A minibinder against riboflavin kinase, variant by variant

The starting design was a helical minibinder of 66 residues, which lay with its second helix against a riboflavin kinase from the Microgenomates group (possibly a single domain of the enzyme). All structures and binding outcomes here were predicted by computation, and none was measured in an assay.

Target sequence: MINRWFREKVVKGDGSGKKIGFPTLNLDKQKLEGKIKEGIYACLVRYKKKVYPGVLFYGPRLVKRESHNVLEIYVIDFDKNIYGRKIEYKVKNFIRKVKNFKGTKELREEIAKDVAKTLKLLTNTKV

Starting binder sequence: DLAELVEFFKEEGMRAEAVYLADVAEGSPEEQRRVSRVAREAVRAYRKGRISSEELREILEREAAR

The predicted pose of the binder on its target:
């Protein structure tokens, strides 16, 4: 597990997360590539002095034939348009492997579970 | 105690603040002591009605920016 903040510029993606109610920030993966396995992670996002919980997706877009990984973060309780701006993020807990879903209902349901698990994990302070 | 502070902010529905404090608990002892002191004083003032919930959040935001 890597315990550092990465700083990256937010770029535009294809908007697929927005269509299902979980808009994502798209980020350059190069600093992270080779350092974590593909999957869904709890993460922290820092923007303009405030830290937010986030759900990080690192892996291939399963609906495309391309095998290259993308990096996306859904930032919880965050409703700002910040394309072109920089954020910092820190990778935290692994949540699950990348899955292929039959439709948008199943995808939305799983992402909602990821959000709930992320919040539980990120506020657990037991030693 | 940062763990108690994290639970307080969770109960108040201040999720971003709880997440921040939980991350501080994994950081340096110096950062933990500094943030714990500021947060405890702010929570005490909030409980006594001396500052609003918005003022409490702003105090934590200033600490997170340092």
């Amino acid at each position: 597990m890597i315990n550092r903040w990465f700083r990256e510029k937010v770029v535009k993606g294809d908007g697929s997360g927005k269509k299902i109610g979980f808009p994502t920030l798209n980020l350059d993966k190069q600093k992270l590539e080779g350092k974590i396995k593909e999957g869904i992670y709890a993460c922290l996002v820092r923007y303009k002095k405030k830290v937010y919980p986030g759900v990080l997706f690192y892996g291939p877009r399963l609906v495309k034939r391309e095998s290259h990984n993308v990096l996306e973060i859904y930032v919880i309780d965050f409703d700002k348009n910040i394309y072109g701006r920089k954020i910092e993020y820190k990778v935290k807990n692994f949540i699950r492997k990348v899955k292929n879903f039959k439709g948008t209902k199943e995808l939305r349901e799983e992402i909602a579970k990821d959000v709930a698990k992320t919040l539980k994990l990120l506020t657990n302070t037991k030693v | 105690d940062l763990a108690e502070l994290v639970e307080f902010f969770k109960e108040e529905g201040m999720r971003a603040e709880a997440v921040y404090l939980a991350d501080v608990a994994e950081g340096s002892p110096e950062e933990q002591r500094r943030v714990s002191r500021v947060a405890r004083e702010a929570v005490r003032a909030y409980r006594k009605g001396r500052i609003s919930s918005e003022e409490l959040r702003e105090i934590l935001e200033r600490e997170a920016a340092r």

From the binder's first helix, V6 rested on target T123 and T125, and K10 on T123. From the second, R15 formed a salt bridge with target D77 and lay against L119, V19 met target P53 and L122, Y20 met target V51, and A22 sat on target T123. Binder D23 touched target L44 and paired with K90 and K92, the latter also pairing with binder E26. From the fourth helix, E61 bridged to target K50 and A65 touched target K49. Each variant was made from the working design, the best so far, and compared with it.

Variant V6L/Y20V/A64I had lower predicted affinity than the starting design and was not kept. It had no reliable pose, so its contacts could not be read. Leucine added bulk where V6 met target T123 and T125, valine removed the ring that lay on target V51, and isoleucine enlarged a residue that only grazed target K49. Any of these could have spoiled the fit.

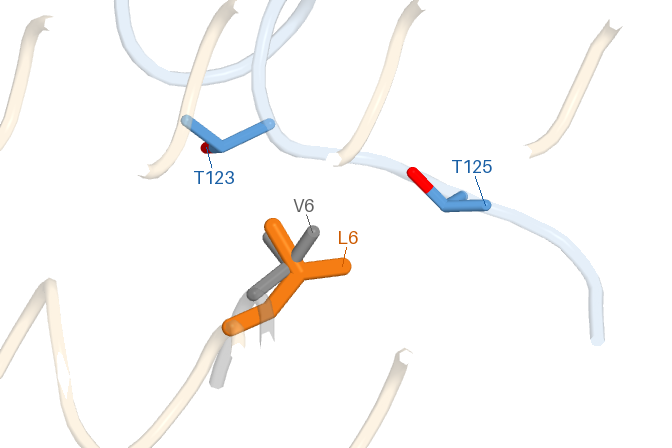
V6L beside target T123 and T125, with the old side chain in gray, the new one in orange and target residues in blue. Each close-up shows one of several predicted models, with close polar atoms joined by dashes; the text follows the consensus of the predictions, so the two can differ.

The modelled grip of E7K/R15K neither tightened nor loosened, and the working design stood. Binder position 7 made no lasting contact with either charge. Lysine at 15 kept arginine's salt bridge to target D77 and its packing on L119, as suits another long, positive side chain. Binder V19 also picked up target L44, with no evident benefit.

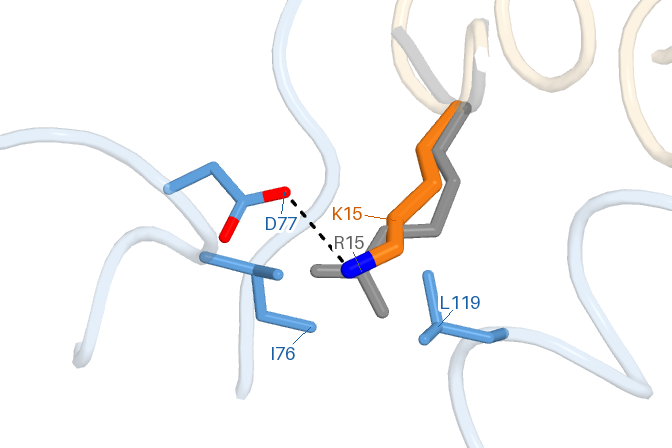
R15K with target I76, D77 and L119.

A3P, modelled with the target, seemed no different as a binder and was set aside. Alanine had brushed target T125, and proline packed against it. Proline is often tolerated in a helix's first turn, which may explain why it did no harm.

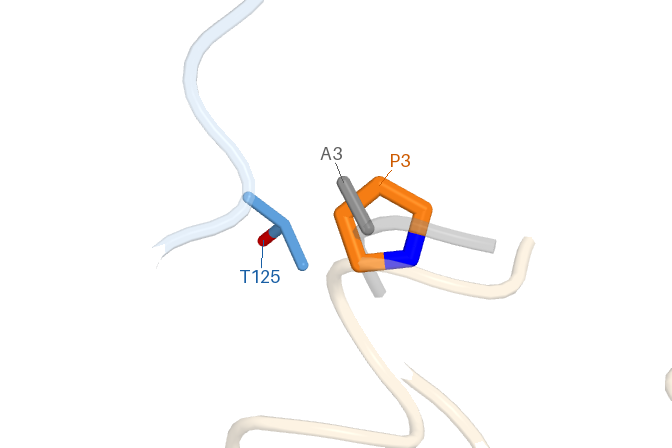
A3P next to target T125.

For K10A/R15Y/V19L the binding outlook was likely negative, and it was dropped. No dependable pose emerged. Alanine shortened the side chain lying on target T123, tyrosine removed the charge paired with target D77, and leucine needed more room against target P53 and L122. This variant alone could not show which mattered.

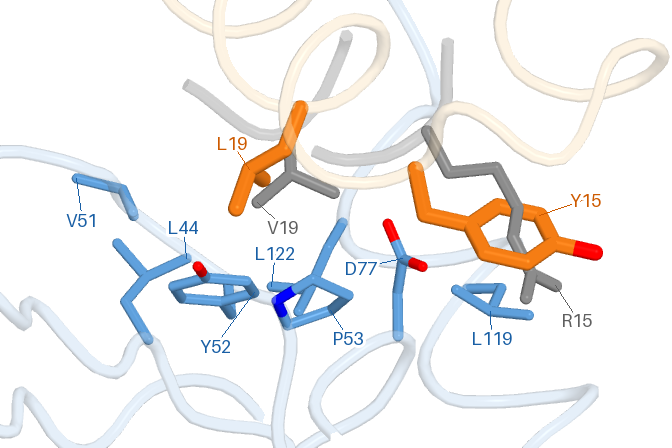
V19L and R15Y among target residues including P53, D77, L119 and L122.

Variant D23E/E61K came out lower in predicted affinity and was rejected, its placement uncertain. D23E kept the charge facing target K90 and K92 but lengthened its reach. E61K put a positive charge where glutamate had paired with target K50. Repulsion there is a plausible cause, although the two substitutions were not separated.

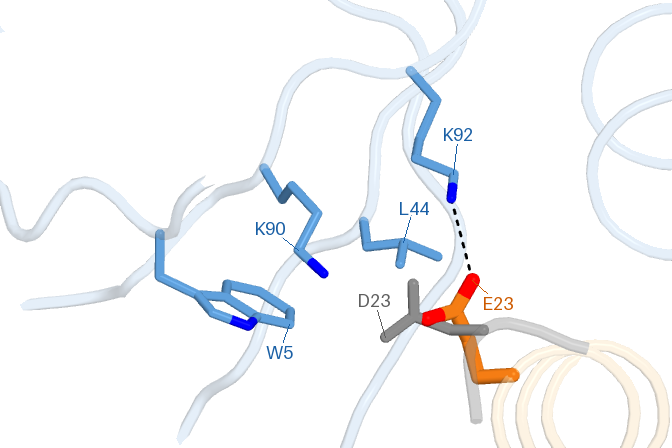
D23E with target W5, L44, K90 and K92.

With E7Y the computed grip loosened, so the starting design remained. The binder's glutamate had no steady partner on the target, yet tyrosine left the complex without a convincing pose. The contacts did not explain this.

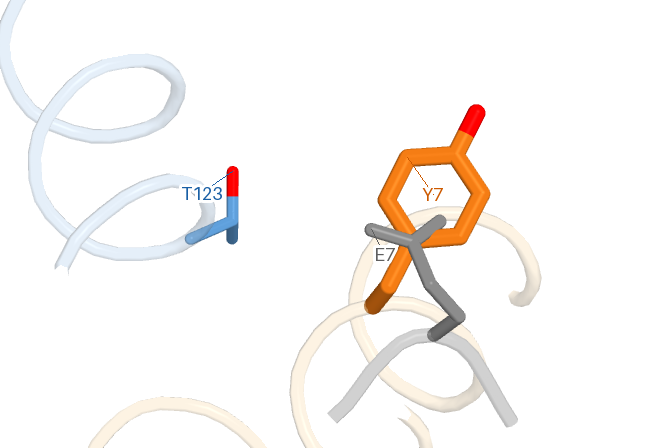
E7Y near target T123.

In the model, E17D/E26Q seemed a stronger binder, and it became the working design. Binder E17 had barely reached target K50, whereas the shorter aspartate formed a salt bridge with it, and binder A64 now packed on K50 too. Glutamine at 26 gave up the bridge to target K92, while binder D23 lost its contacts with target L44, K90 and K92. Pairing with K50 therefore appeared more useful than pairing with those other lysines, though neither substitution was tested alone.

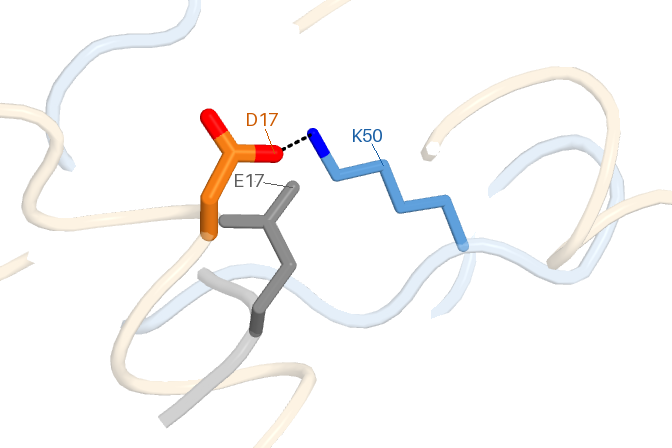
E17D beside target K50.

The predicted outlook for K10A/R15Y/V19Q was strongly negative, and it was discarded with no trustworthy pose. Besides trimming binder K10 and replacing the charge at 15, it put a polar amide where valine had met nonpolar target residues such as P53. Burying an amide without hydrogen-bond partners is costly, which may have contributed.

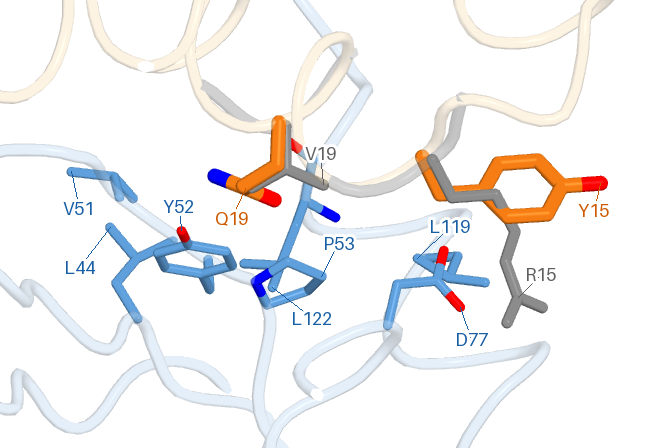
V19Q and R15Y, laid onto the earlier design's pose, with target residues including P53, D77, L119 and L122.

Variant A22T had lower predicted affinity than the working design and went no further. The binder's alanine had sat directly on target T123, and with threonine the pose became uncertain. A branched, partly polar side chain may have fitted poorly against the end of that target helix.

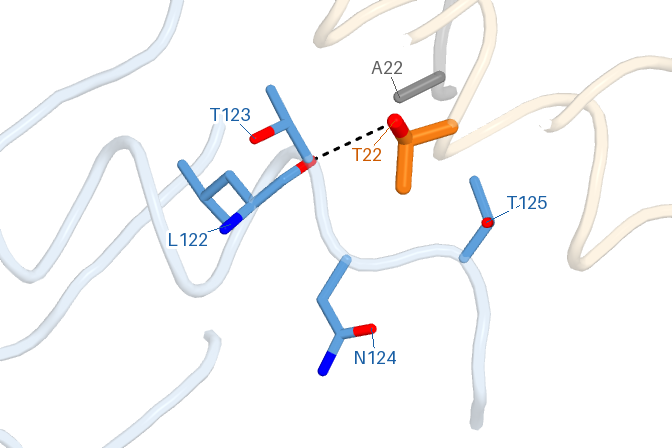
A22T with target L122, T123, N124 and T125.

The modelled grip of K10A/D17F loosened sharply, and it too was left behind, without a reliable pose. Phenylalanine could not replace aspartate's salt bridge to target K50, and alanine offered little of lysine's reach toward target T123. K10A had now appeared in three unfavorable variants, which made it suspect, but always in company.

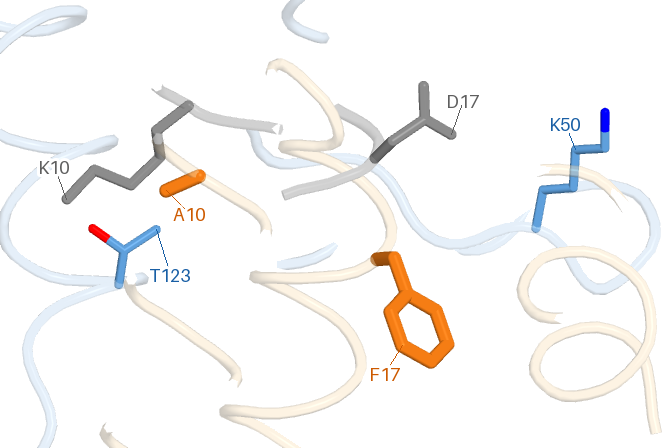
K10A and D17F with target T123 and K50.

A22S seemed a weaker binder in the model, so alanine stayed. Serine only skimmed target L122, T123 and T125, where alanine had packed on T123. Since serine is hardly larger than alanine, size alone could not account for both this result and A22T. Both added a hydroxyl and both favor helices less than alanine does, suggesting that the position suited a small, nonpolar helix former.

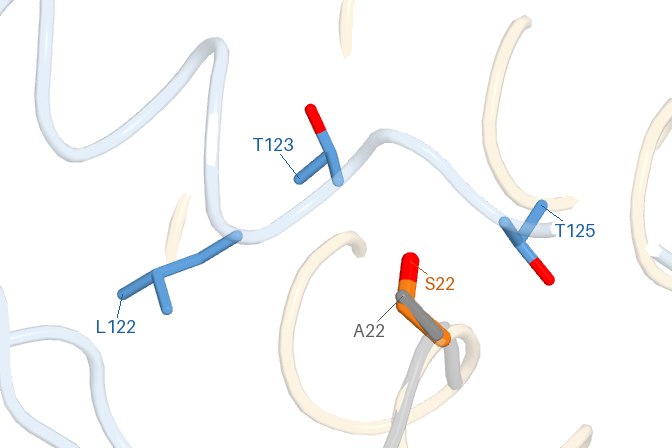
A22S with target L122, T123 and T125.

For R15Y the predicted outlook was strongly positive, and it became the working design. Tyrosine gave up arginine's salt bridge but packed on target I76, D77 and L119, with a backbone hydrogen bond to D77. Binder A16 gained a backbone hydrogen bond to D77 as well, and binder A25 settled on target T125. These gains apparently outweighed the loss of binder V19's contact with target L122 and binder A64's with target K50, along with binder D17's approach to the like-charged D77. The ring probably suited this partly hydrophobic patch better than a flexible, charged chain. The result also pointed to K10A, the substitutions at 19, or both as the trouble in the earlier variants containing R15Y.

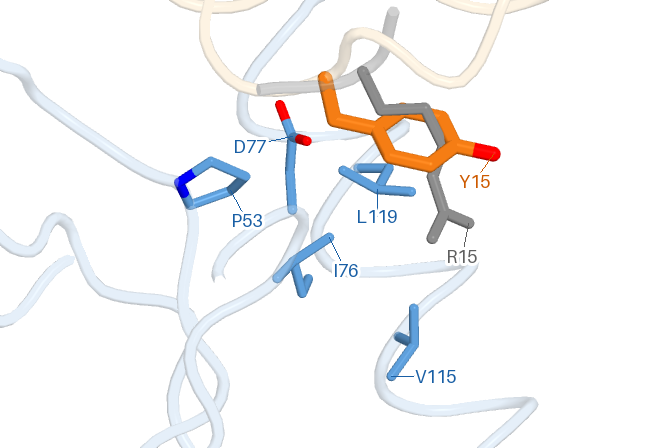
R15Y with target P53, I76, D77, V115 and L119.

Variant Y15V/A22H/Q26N had far lower predicted affinity and was rejected. No credible pose was found. Valine removed the ring lying on target I76 and L119, histidine brought bulk and polarity against target T123, and asparagine shortened a glutamine that by then hydrogen-bonded to the backbone of target T125. All were plausible liabilities, and their shares could not be told apart.

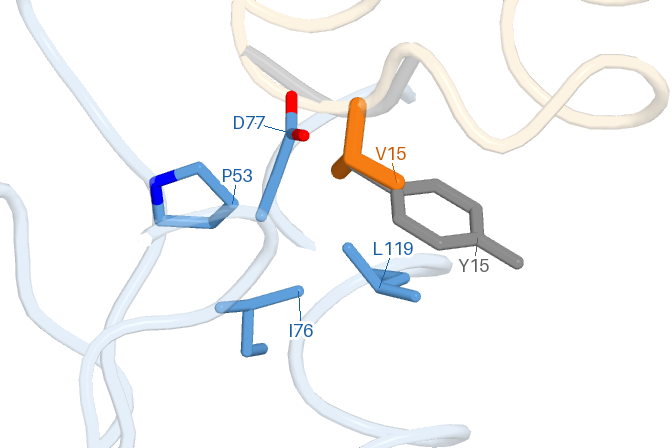
Y15V, laid onto the earlier design's pose, with target P53, I76, D77 and L119.

The computed grip of G27A/V43A/E61D tightened, and all three substitutions were carried forward. Binder E61 had by this stage only packed on target K50, whereas aspartate both packed and formed a salt bridge, echoing the shortening at position 17. Binder positions 27, in a loop, and 43, in the third helix, made no steady target contact before or after. The bridge was the visible gain, but those two could have helped through the binder's own fold.

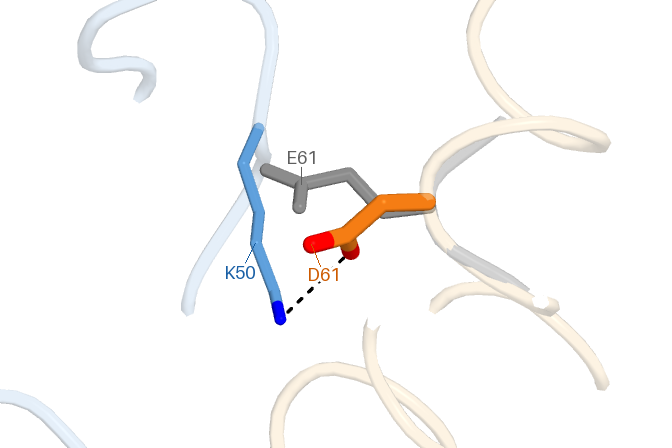
E61D beside target K50.

E4R/G13K/D23Q seemed no different as a binder when modelled, and was not adopted. Binder position 4 stayed clear of the target, and loop position 13 only grazed target D77 as either glycine or lysine. Glutamine at 23 brushed target L44 and V51, where aspartate no longer had a steady contact, apparently too lightly to matter.

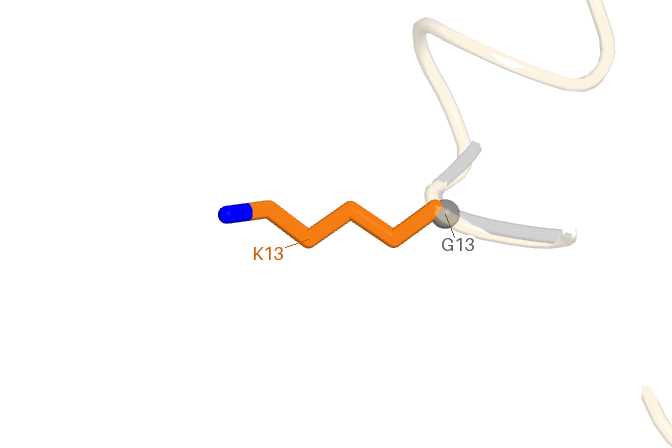
G13K, with no target residue close enough to draw.

The binding outlook for E4R/G13K was likely neutral, leaving the working design unchanged. Neither new side chain gained a contact. Binder D17 lost its salt bridge to target K50 without an evident penalty, a caution against resting too much on any single modelled contact.

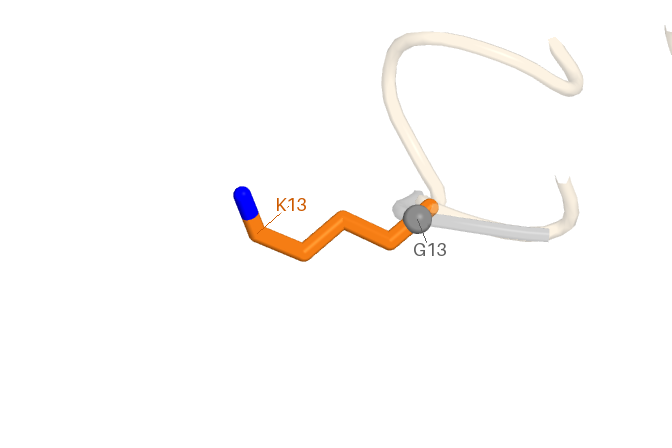
G13K in the E4R/G13K variant, with no target residue near enough to show.

Variant G13K had similar predicted affinity and was not retained. Like glycine, the lysine barely met target D77, so its positive charge found no salt bridge there.

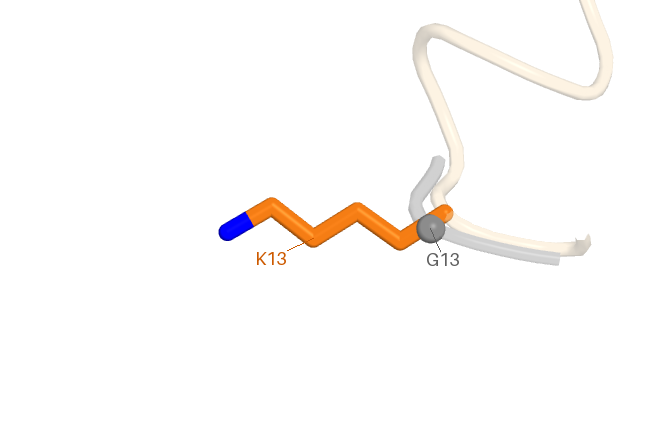
G13K alone, again with no target residue in drawing range.

With R57Y the modelled grip loosened greatly, and arginine was kept. In the working design, this fourth-helix residue formed a salt bridge with target D77 despite lying near the like-charged target K50. Tyrosine left no dependable pose. With position 15 now uncharged, R57 may have been needed to balance D77, especially with binder D17 close by. The same substitution had helped at 15, so its value evidently depended on the surroundings.

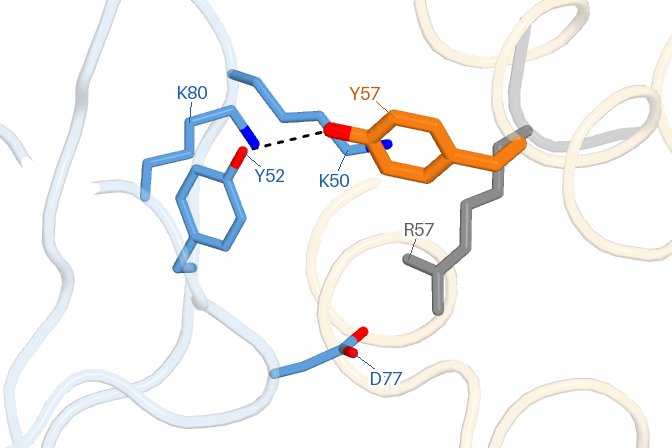
R57Y with target K50, Y52, D77 and K80.

E4R seemed a weaker binder in the model and was not taken up. Neither glutamate nor arginine held a target contact, and the substitution had been neutral alongside G13K. The contacts offered no explanation.

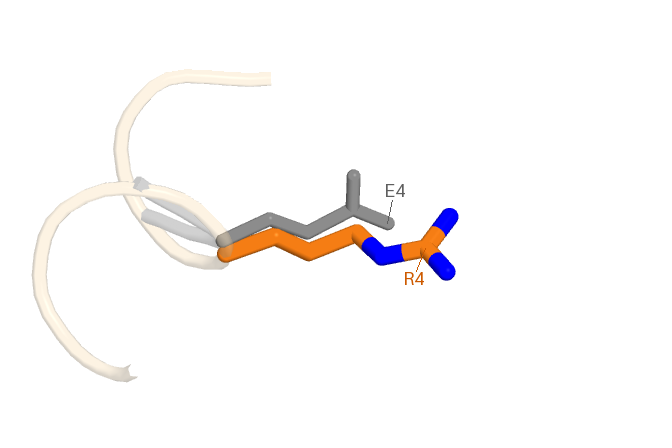
E4R, with no target residue close enough to draw.

The best design overall was thus R15Y/E17D/E26Q/G27A/V43A/E61D. It was predicted to bind far better than the starting design, with a confidently modelled interface.

Final binder sequence: DLAELVEFFKEEGMYADAVYLADVAQASPEEQRRVSRVAREAARAYRKGRISSEELREILDREAAR

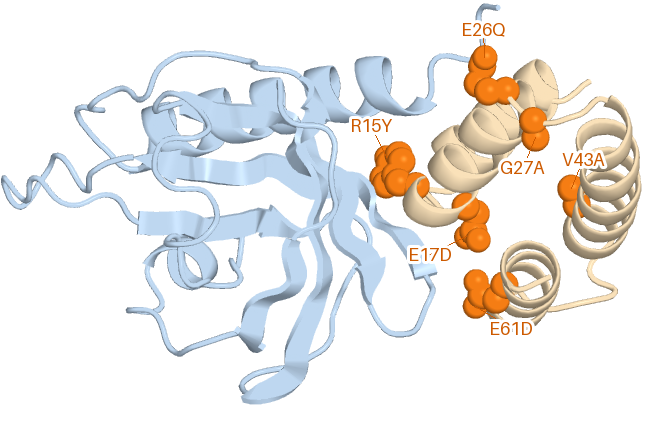
The whole final complex, with the target in pale blue, the binder in pale orange and side chains that differ from the start as orange spheres.

On this target, the predictions favored an aromatic ring at binder position 15, lying on target I76, D77 and L119, with backbone hydrogen bonds from positions 15 and 16 to D77. They favored arginine at binder 57 to pair with that target aspartate and, less certainly, short acidic residues at binder 17 and 61 facing target K50. Small nonpolar binder residues completed the surface: A16 on target Y52, V19 on P53, A22 on T123, A25 on T125, and V6 on both threonines. Binder K10 packed on and hydrogen-bonded to target T123, while salt bridges to target K90 and K92 appeared dispensable.

The predictions argued most directly against serine or threonine at binder 22 and tyrosine at 57, and also against tyrosine at 7 and arginine alone at 4, for reasons unexplained. Trimming binder K10, enlarging V6 or V19, shrinking Y15 or Y20, and removing the acid at 17 or 61 were disfavored only in combinations, so those remained cautions.